# Mutating a nanobody against the repressor YtrA

The target was YtrA, a helix-turn-helix transcriptional repressor from Clostridium. The binding site combined its N-terminal segment, a nearby loop and parts of neighbouring helices, which together presented hydrophobic side chains and several acidic ones.

Target sequence: MFLRIDLESEEPIYLQIRNEVIKGIAKGEIVEGDELPSVRALAEEIGVNMHTVNKSYALLKEDGYVRMDRRKGAVISFSLDDSNRKFRRNMEKDMELMVAQCINRGISEEEAKKNIEELFKKFNS

Starting nanobody sequence: QLQLVESGGGLVQAGGSMRLSCAASRNDDVEVTGWHRQAPGKQRELVAKIVYIFVLYADSVKGRFTISRDNTKNTVYLQMNSLKVEDTAVYYCAAYDDSTGEYYWGQGTQVTVSS

Residues are numbered sequentially along each chain, not by an antibody scheme. All structures and effects described here were computed from predicted interfaces, not measured.

The starting nanobody made most of its contacts through CDR2, the second of its three binding loops, where Ile53 and Val55 formed backbone hydrogen bonds with the target's N-terminal segment. CDR3 lay against the target helix carrying Ala41, Glu44 and Glu45. Each mutant was built on and compared with the running best, initially this design.

## Y96H

The nanobody's Tyr96, in CDR3, rested against target Glu44 and Glu45. Replacing it with histidine was expected to leave affinity about the same. His96 made no lasting contact, suggesting that the tyrosine's packing was dispensable or offset by small shifts elsewhere. The mutation was not kept.

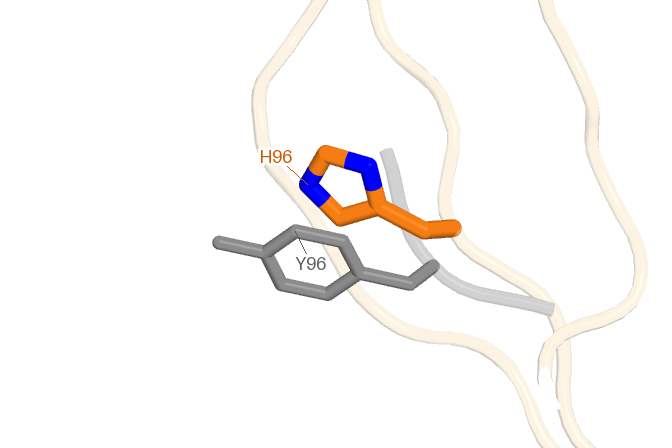
Y96H, with the old binder laid onto the new pose, the old side chain gray and the new orange; target residues, blue in other close-ups, are too distant to appear. These views use one predicted model apiece and draw its polar contacts as dashes; the text follows the consensus of the predictions, so the two can differ.

## K49R and D98W

Lys49 in CDR2 formed a salt bridge with target Glu45 and hydrogen-bonded to its backbone. Asp98 in CDR3 hydrogen-bonded to target Ser38 and touched Ala41. Together, these mutations were expected to reduce affinity greatly. The mutant could not be placed reliably on the target, so its contacts offered no explanation, and either larger side chain could have been responsible.

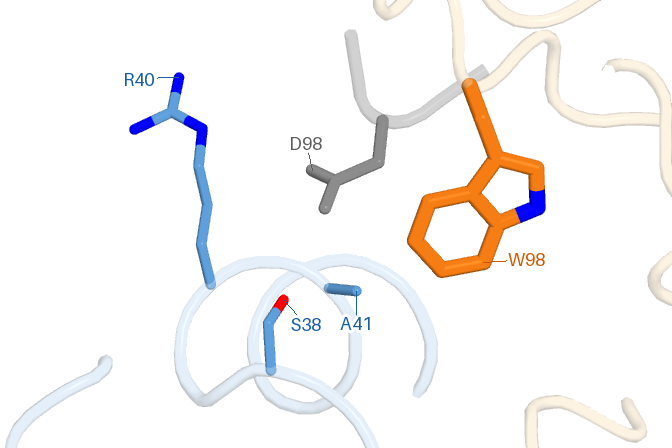
D98W laid onto the earlier design's pose, beside target Ser38, Arg40 and Ala41.

## D98S

Here Asp98, the partner of target Ser38 and Ala41, became serine. Little change in affinity was expected. Ser98 held no steady contact, while the nanobody's Tyr96 gained a hydrogen bond to target Glu44. The aspartate's own hydrogen bond therefore seemed replaceable.

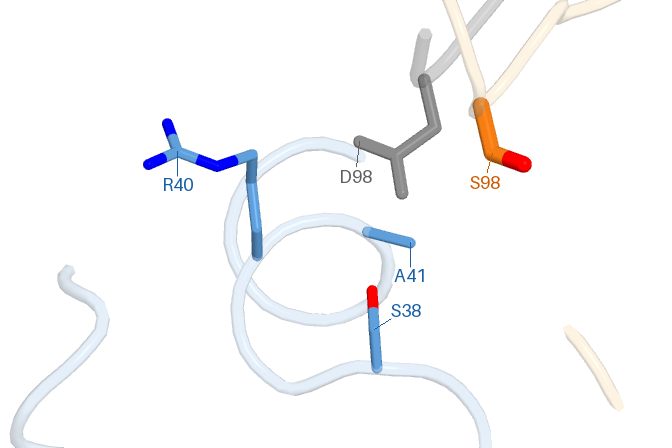
D98S beside target Ser38, Arg40 and Ala41.

## D98L

The same aspartate, next to target Ser38 and Ala41, became leucine. This was expected to reduce affinity, and no dependable pose emerged. Since serine had been tolerated, the likelier problem was adding a bulky hydrophobic group at a partly polar spot, rather than losing the charge.

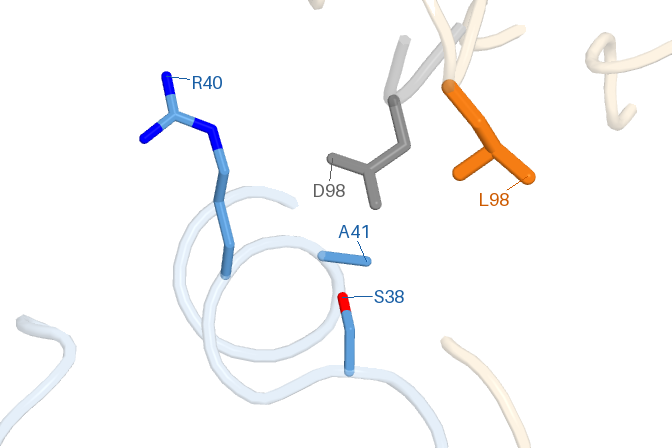
D98L laid onto the earlier design's pose, near target Ser38, Arg40 and Ala41.

## K49N and Y96K

Both Lys49 and Tyr96 touched target Glu45, the lysine through a salt bridge. The double mutant was expected to reduce affinity, leaving the starting design as the running best. Its placement was uncertain. A lysine at 96 may have been unable to make up for the one removed from 49, but neither mutation was tested alone.

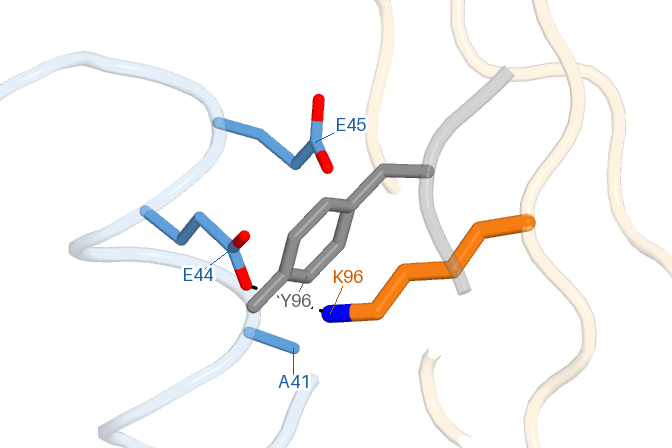
Y96K with target Ala41, Glu44 and Glu45.

## V51I and Y96R

Val51 in CDR2 lay against target Pro37, Leu42 and Glu45, and Tyr96 against Glu44 and Glu45. This pair of mutations was expected to enhance affinity, and both entered the running best. Ile51 touched target Glu45 and Ile46, while Arg96 formed a salt bridge with Glu45. A long, positive side chain plausibly suited the acidic helix, and isoleucine offered more hydrophobic surface, though their contributions could not be separated.

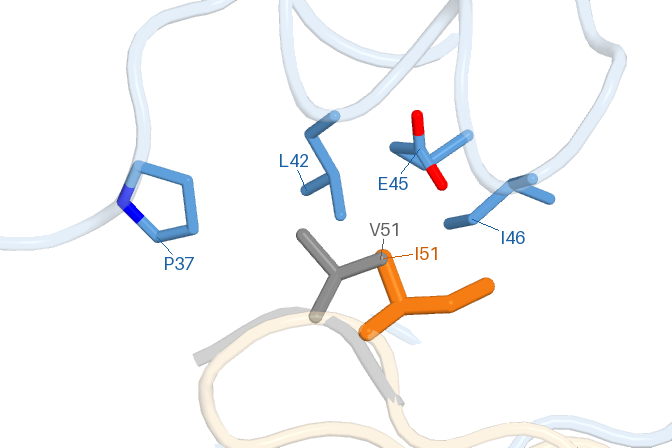
V51I among target Pro37, Leu42, Glu45 and Ile46.

## V55L

The nanobody's Val55 touched target Phe2 and Arg4 while pairing its backbone with Leu3 and Ile5. Leucine here was expected to reduce affinity. It preserved the backbone bonds and the Phe2 contact but lost Arg4. Valine branches close to the backbone and favors extended strands, which may have suited this pairing better.

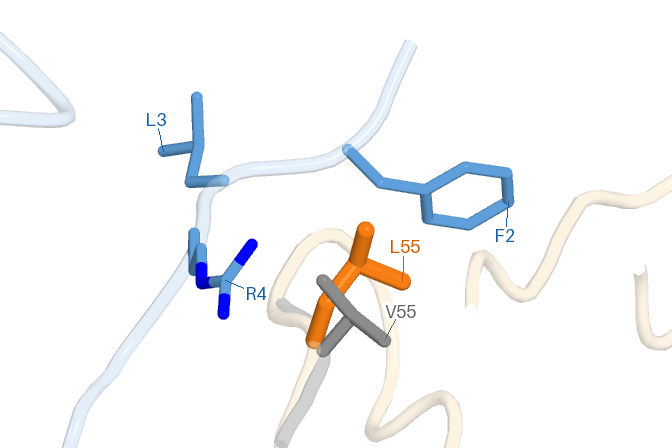
V55L alongside target Phe2, Leu3 and Arg4.

## T33M

Thr33, in CDR1, had no persistent target contact in the running best. Methionine was expected to enhance affinity greatly, and the mutation was carried forward. Met33 had no steady contact either, so direct interaction did not explain the gain. However, the nanobody's Val32 now reached target Glu45, and its Ile51 shifted from Ile46 to Pro37 and Leu42. The methionine may have worked indirectly, by repositioning its neighbours.

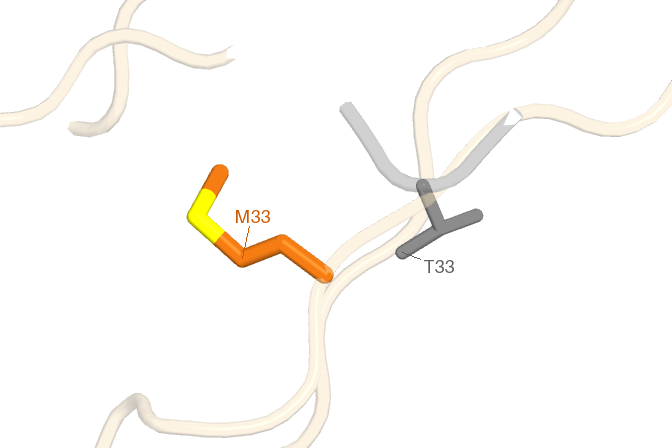
T33M, with no target residue near enough to be drawn.

## F54M

Phe54 in CDR2 sat among target Leu3, Ile5, Ile17, Val21, Leu36, Pro37 and Leu42. Exchanging it for methionine was expected to reduce affinity sharply. Met54 touched only Leu3 and Leu42. Hydrophobic character alone was apparently insufficient, since a slim, flexible chain could not fill this pocket as the broad ring had.

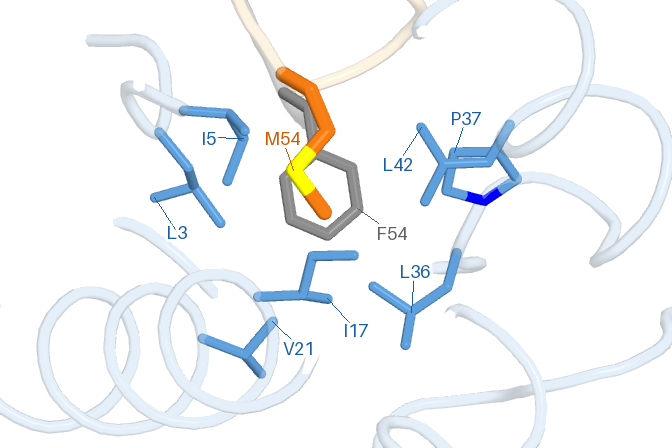
F54M amid target Leu3, Ile5, Ile17, Val21, Leu36, Pro37 and Leu42.

## Y52H and V55Y

In CDR2, Tyr52 lay along target Glu35, Leu36 and Pro37, and Val55 against Phe2 and Arg4. A large reduction in affinity was expected from mutating both. His52 still touched Leu36 and Pro37 and hydrogen-bonded to the Glu35 backbone, while Tyr55 kept valine's contacts and added packing against Leu3. Elsewhere, though, the nanobody's Ile51, Phe54 and Leu56 each lost a hydrophobic partner. One or both mutations may have disturbed how the whole loop sat.

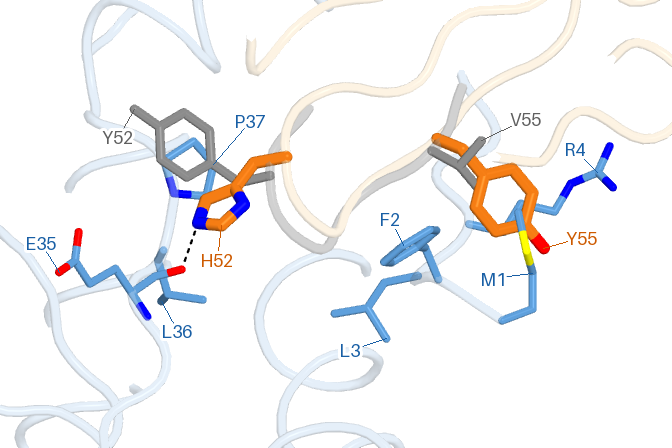
V55Y and Y52H with target Phe2, Leu3, Arg4, Glu35, Leu36 and Pro37.

## I51H and F54V

Ile51 contacted target Pro37, Leu42 and Glu45, beside the pocket occupied by Phe54. Changing these two nanobody residues was expected to reduce affinity greatly. The resulting pose was too uncertain to interpret. A more polar residue at 51 and a smaller one at 54 could each have weakened hydrophobic packing.

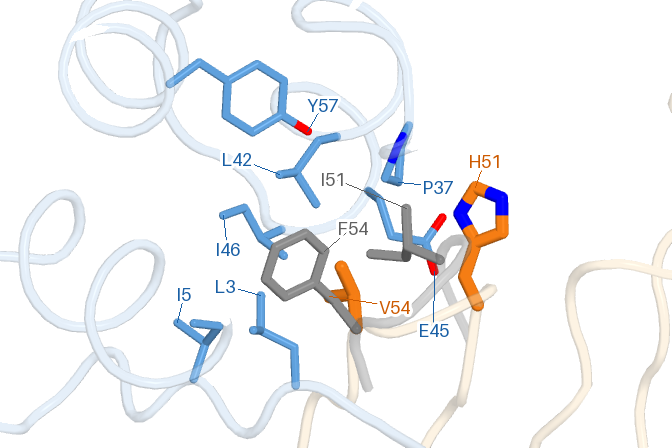
F54V and I51H with target Leu3, Ile5, Pro37, Leu42, Glu45 and Ile46.

## L56F

Leu56 in CDR2 bridged target Leu7 and Ile46. Phenylalanine was expected to reduce affinity substantially. The ring retained Leu7 but lost Ile46, and the nanobody's Asp59 came close to the like-charged target Glu8. The larger, flatter side chain probably fitted poorly and shifted the surrounding interface.

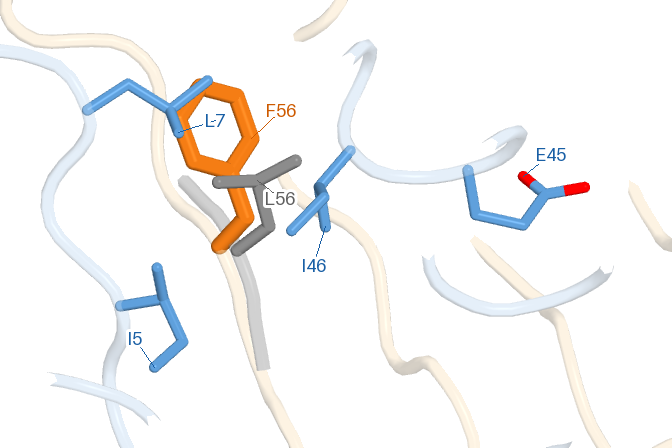
L56F near target Ile5, Leu7, Glu45 and Ile46.

## Y52F

This mutation removed the hydroxyl from Tyr52, which touched target Glu35, Leu36 and Pro37. Affinity was expected to stay roughly level, and the running best kept its tyrosine. Phe52 touched only Pro37, while nearby hydrophobic contacts were both gained and lost. The hydroxyl seemed to contribute little overall.

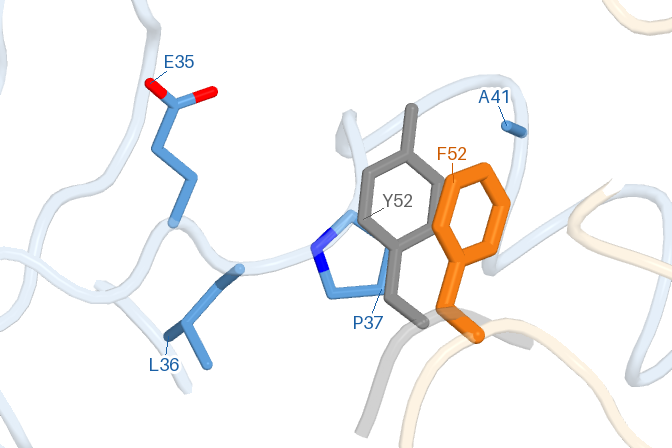
Y52F beside target Glu35, Leu36, Pro37 and Ala41.

## I53R

Ile53 in CDR2 shared a backbone hydrogen bond with target Leu3 and nestled against Leu3 and Leu36. Arginine was expected to reduce affinity. It kept the Leu3 interactions and added a hydrogen bond to the backbone of target Glu29, but lost Leu36. The new polar bond apparently did not repay the lost hydrophobic packing.

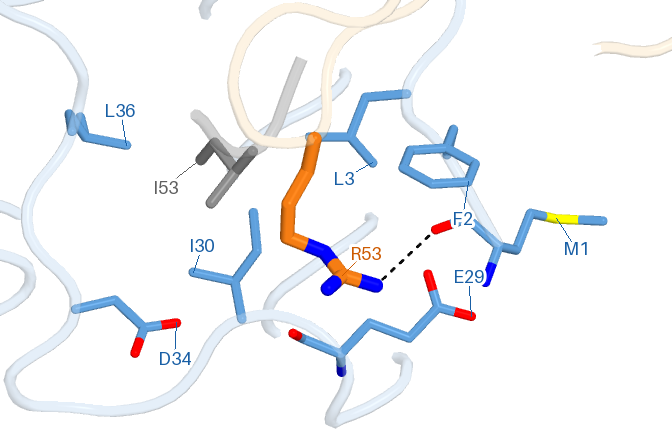
I53R with target Leu3, Glu29, Ile30 and Leu36.

## Y103L

Tyr103 in CDR3 leaned on target Glu45 and hydrogen-bonded to it. With leucine there, reduced affinity was expected. Leu103 had no stable contact, and the nanobody's Arg96 lost a salt bridge to target Glu44. Tyrosine's reach and hydroxyl probably helped hold CDR3 against the acidic helix.

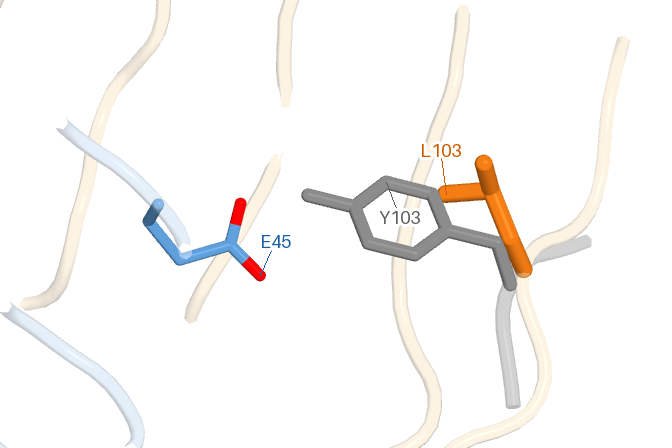
Y103L next to target Glu45.

## E31K

Glu31 in CDR1 made no consistent contact with the target. Reversing its charge was expected to enhance affinity, and this mutant became the running best. Lys31 formed a salt bridge with target Glu35, with no other contact changes. The likely benefit was a new attraction to an acidic loop at no cost to existing packing.

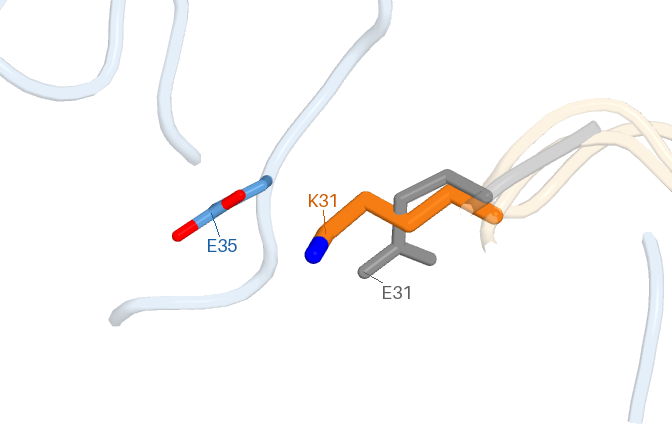
E31K next to target Glu35.

## I53F and F54V

In the running best, Ile53 touched target Leu3, Ile30 and Leu36, while Phe54 reached into the pocket as far as Ile17 and Val21. The two mutations together were expected to reduce affinity greatly. Phe53 kept isoleucine's contacts and added Pro37, but Val54 touched only Ile5, and the nanobody's Lys31 lost its salt bridge. An underfilled pocket would agree with F54M, although the ring at 53 may also have contributed.

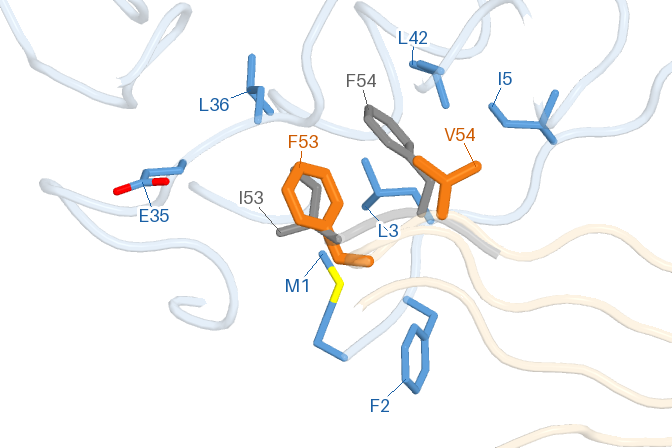
I53F and F54V with target Leu3, Ile5, Glu35, Leu36 and Leu42.

## I53W

Ile53, lying against target Leu3, Ile30 and Leu36, became tryptophan. The mutation was expected to reduce affinity. Trp53 kept those partners and also reached Asp34 and Glu35. However, the nanobody's Lys31 lost its salt bridge, and its Ile51 parted from target Pro37 and Leu42. The large ring seemed to gain contacts at its neighbours' expense.

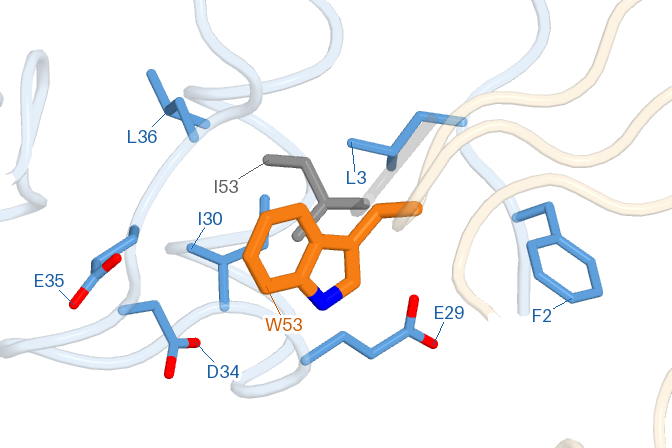
I53W among target Leu3, Ile30, Asp34, Glu35 and Leu36.

## I51T and Y103M

Ile51 rested on target Pro37, Leu42 and Glu45, and Tyr103 hydrogen-bonded to Glu45. This combination was expected to reduce affinity steeply, and no trustworthy pose was obtained. Threonine offered less hydrophobic surface and methionine lacked the hydroxyl, so either or both could have mattered.

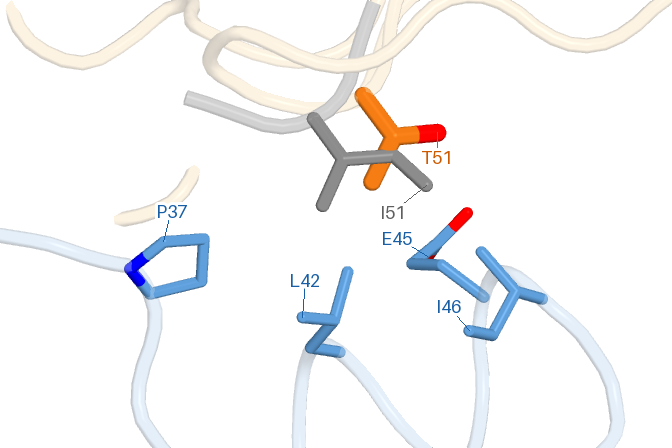
I51T with target Pro37, Leu42, Glu45 and Ile46.

## The design with E31K, T33M, V51I and Y96R

The best design overall carried these four mutations. Together they were expected to enhance affinity greatly over the starting nanobody, and the interface was predicted with confidence.

Final nanobody sequence: QLQLVESGGGLVQAGGSMRLSCAASRNDDVKVMGWHRQAPGKQRELVAKIIYIFVLYADSVKGRFTISRDNTKNTVYLQMNSLKVEDTAVYYCAARDDSTGEYYWGQGTQVTVSS

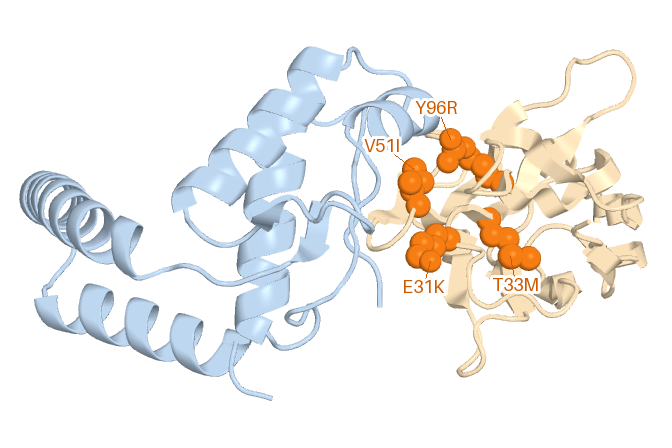
The whole final complex, with the target pale blue, the nanobody pale orange and side chains that differ from the start as orange spheres.

## What YtrA wanted from a binder

The predictions favored a CDR2 that paired its backbone with target Leu3 and Ile5 and filled the adjacent hydrophobic pocket with Phe54. Around that ring, they favored branched aliphatic side chains: Ile51, Ile53, Val55 and Leu56. Position 52 accepted either tyrosine or phenylalanine. Methionine at 33 was strongly preferred to threonine, perhaps as support for the contacting residues.

Around this hydrophobic centre, the predictions favored positive charges and hydrogen-bond donors facing the target's acids. The nanobody's Lys31 met target Glu35, while its Lys49, Arg96 and Tyr103 converged on target Glu45.

The predictions disfavored smaller side chains at nanobody position 54, larger ones at 53, 55 and 56, and leucine at 98 or 103. Polar residues at 51 and replacements for Lys49 also fared poorly, though only in double mutants. Extra contacts at one position did not improve predicted affinity when they came with poorer packing across the rest of CDR2.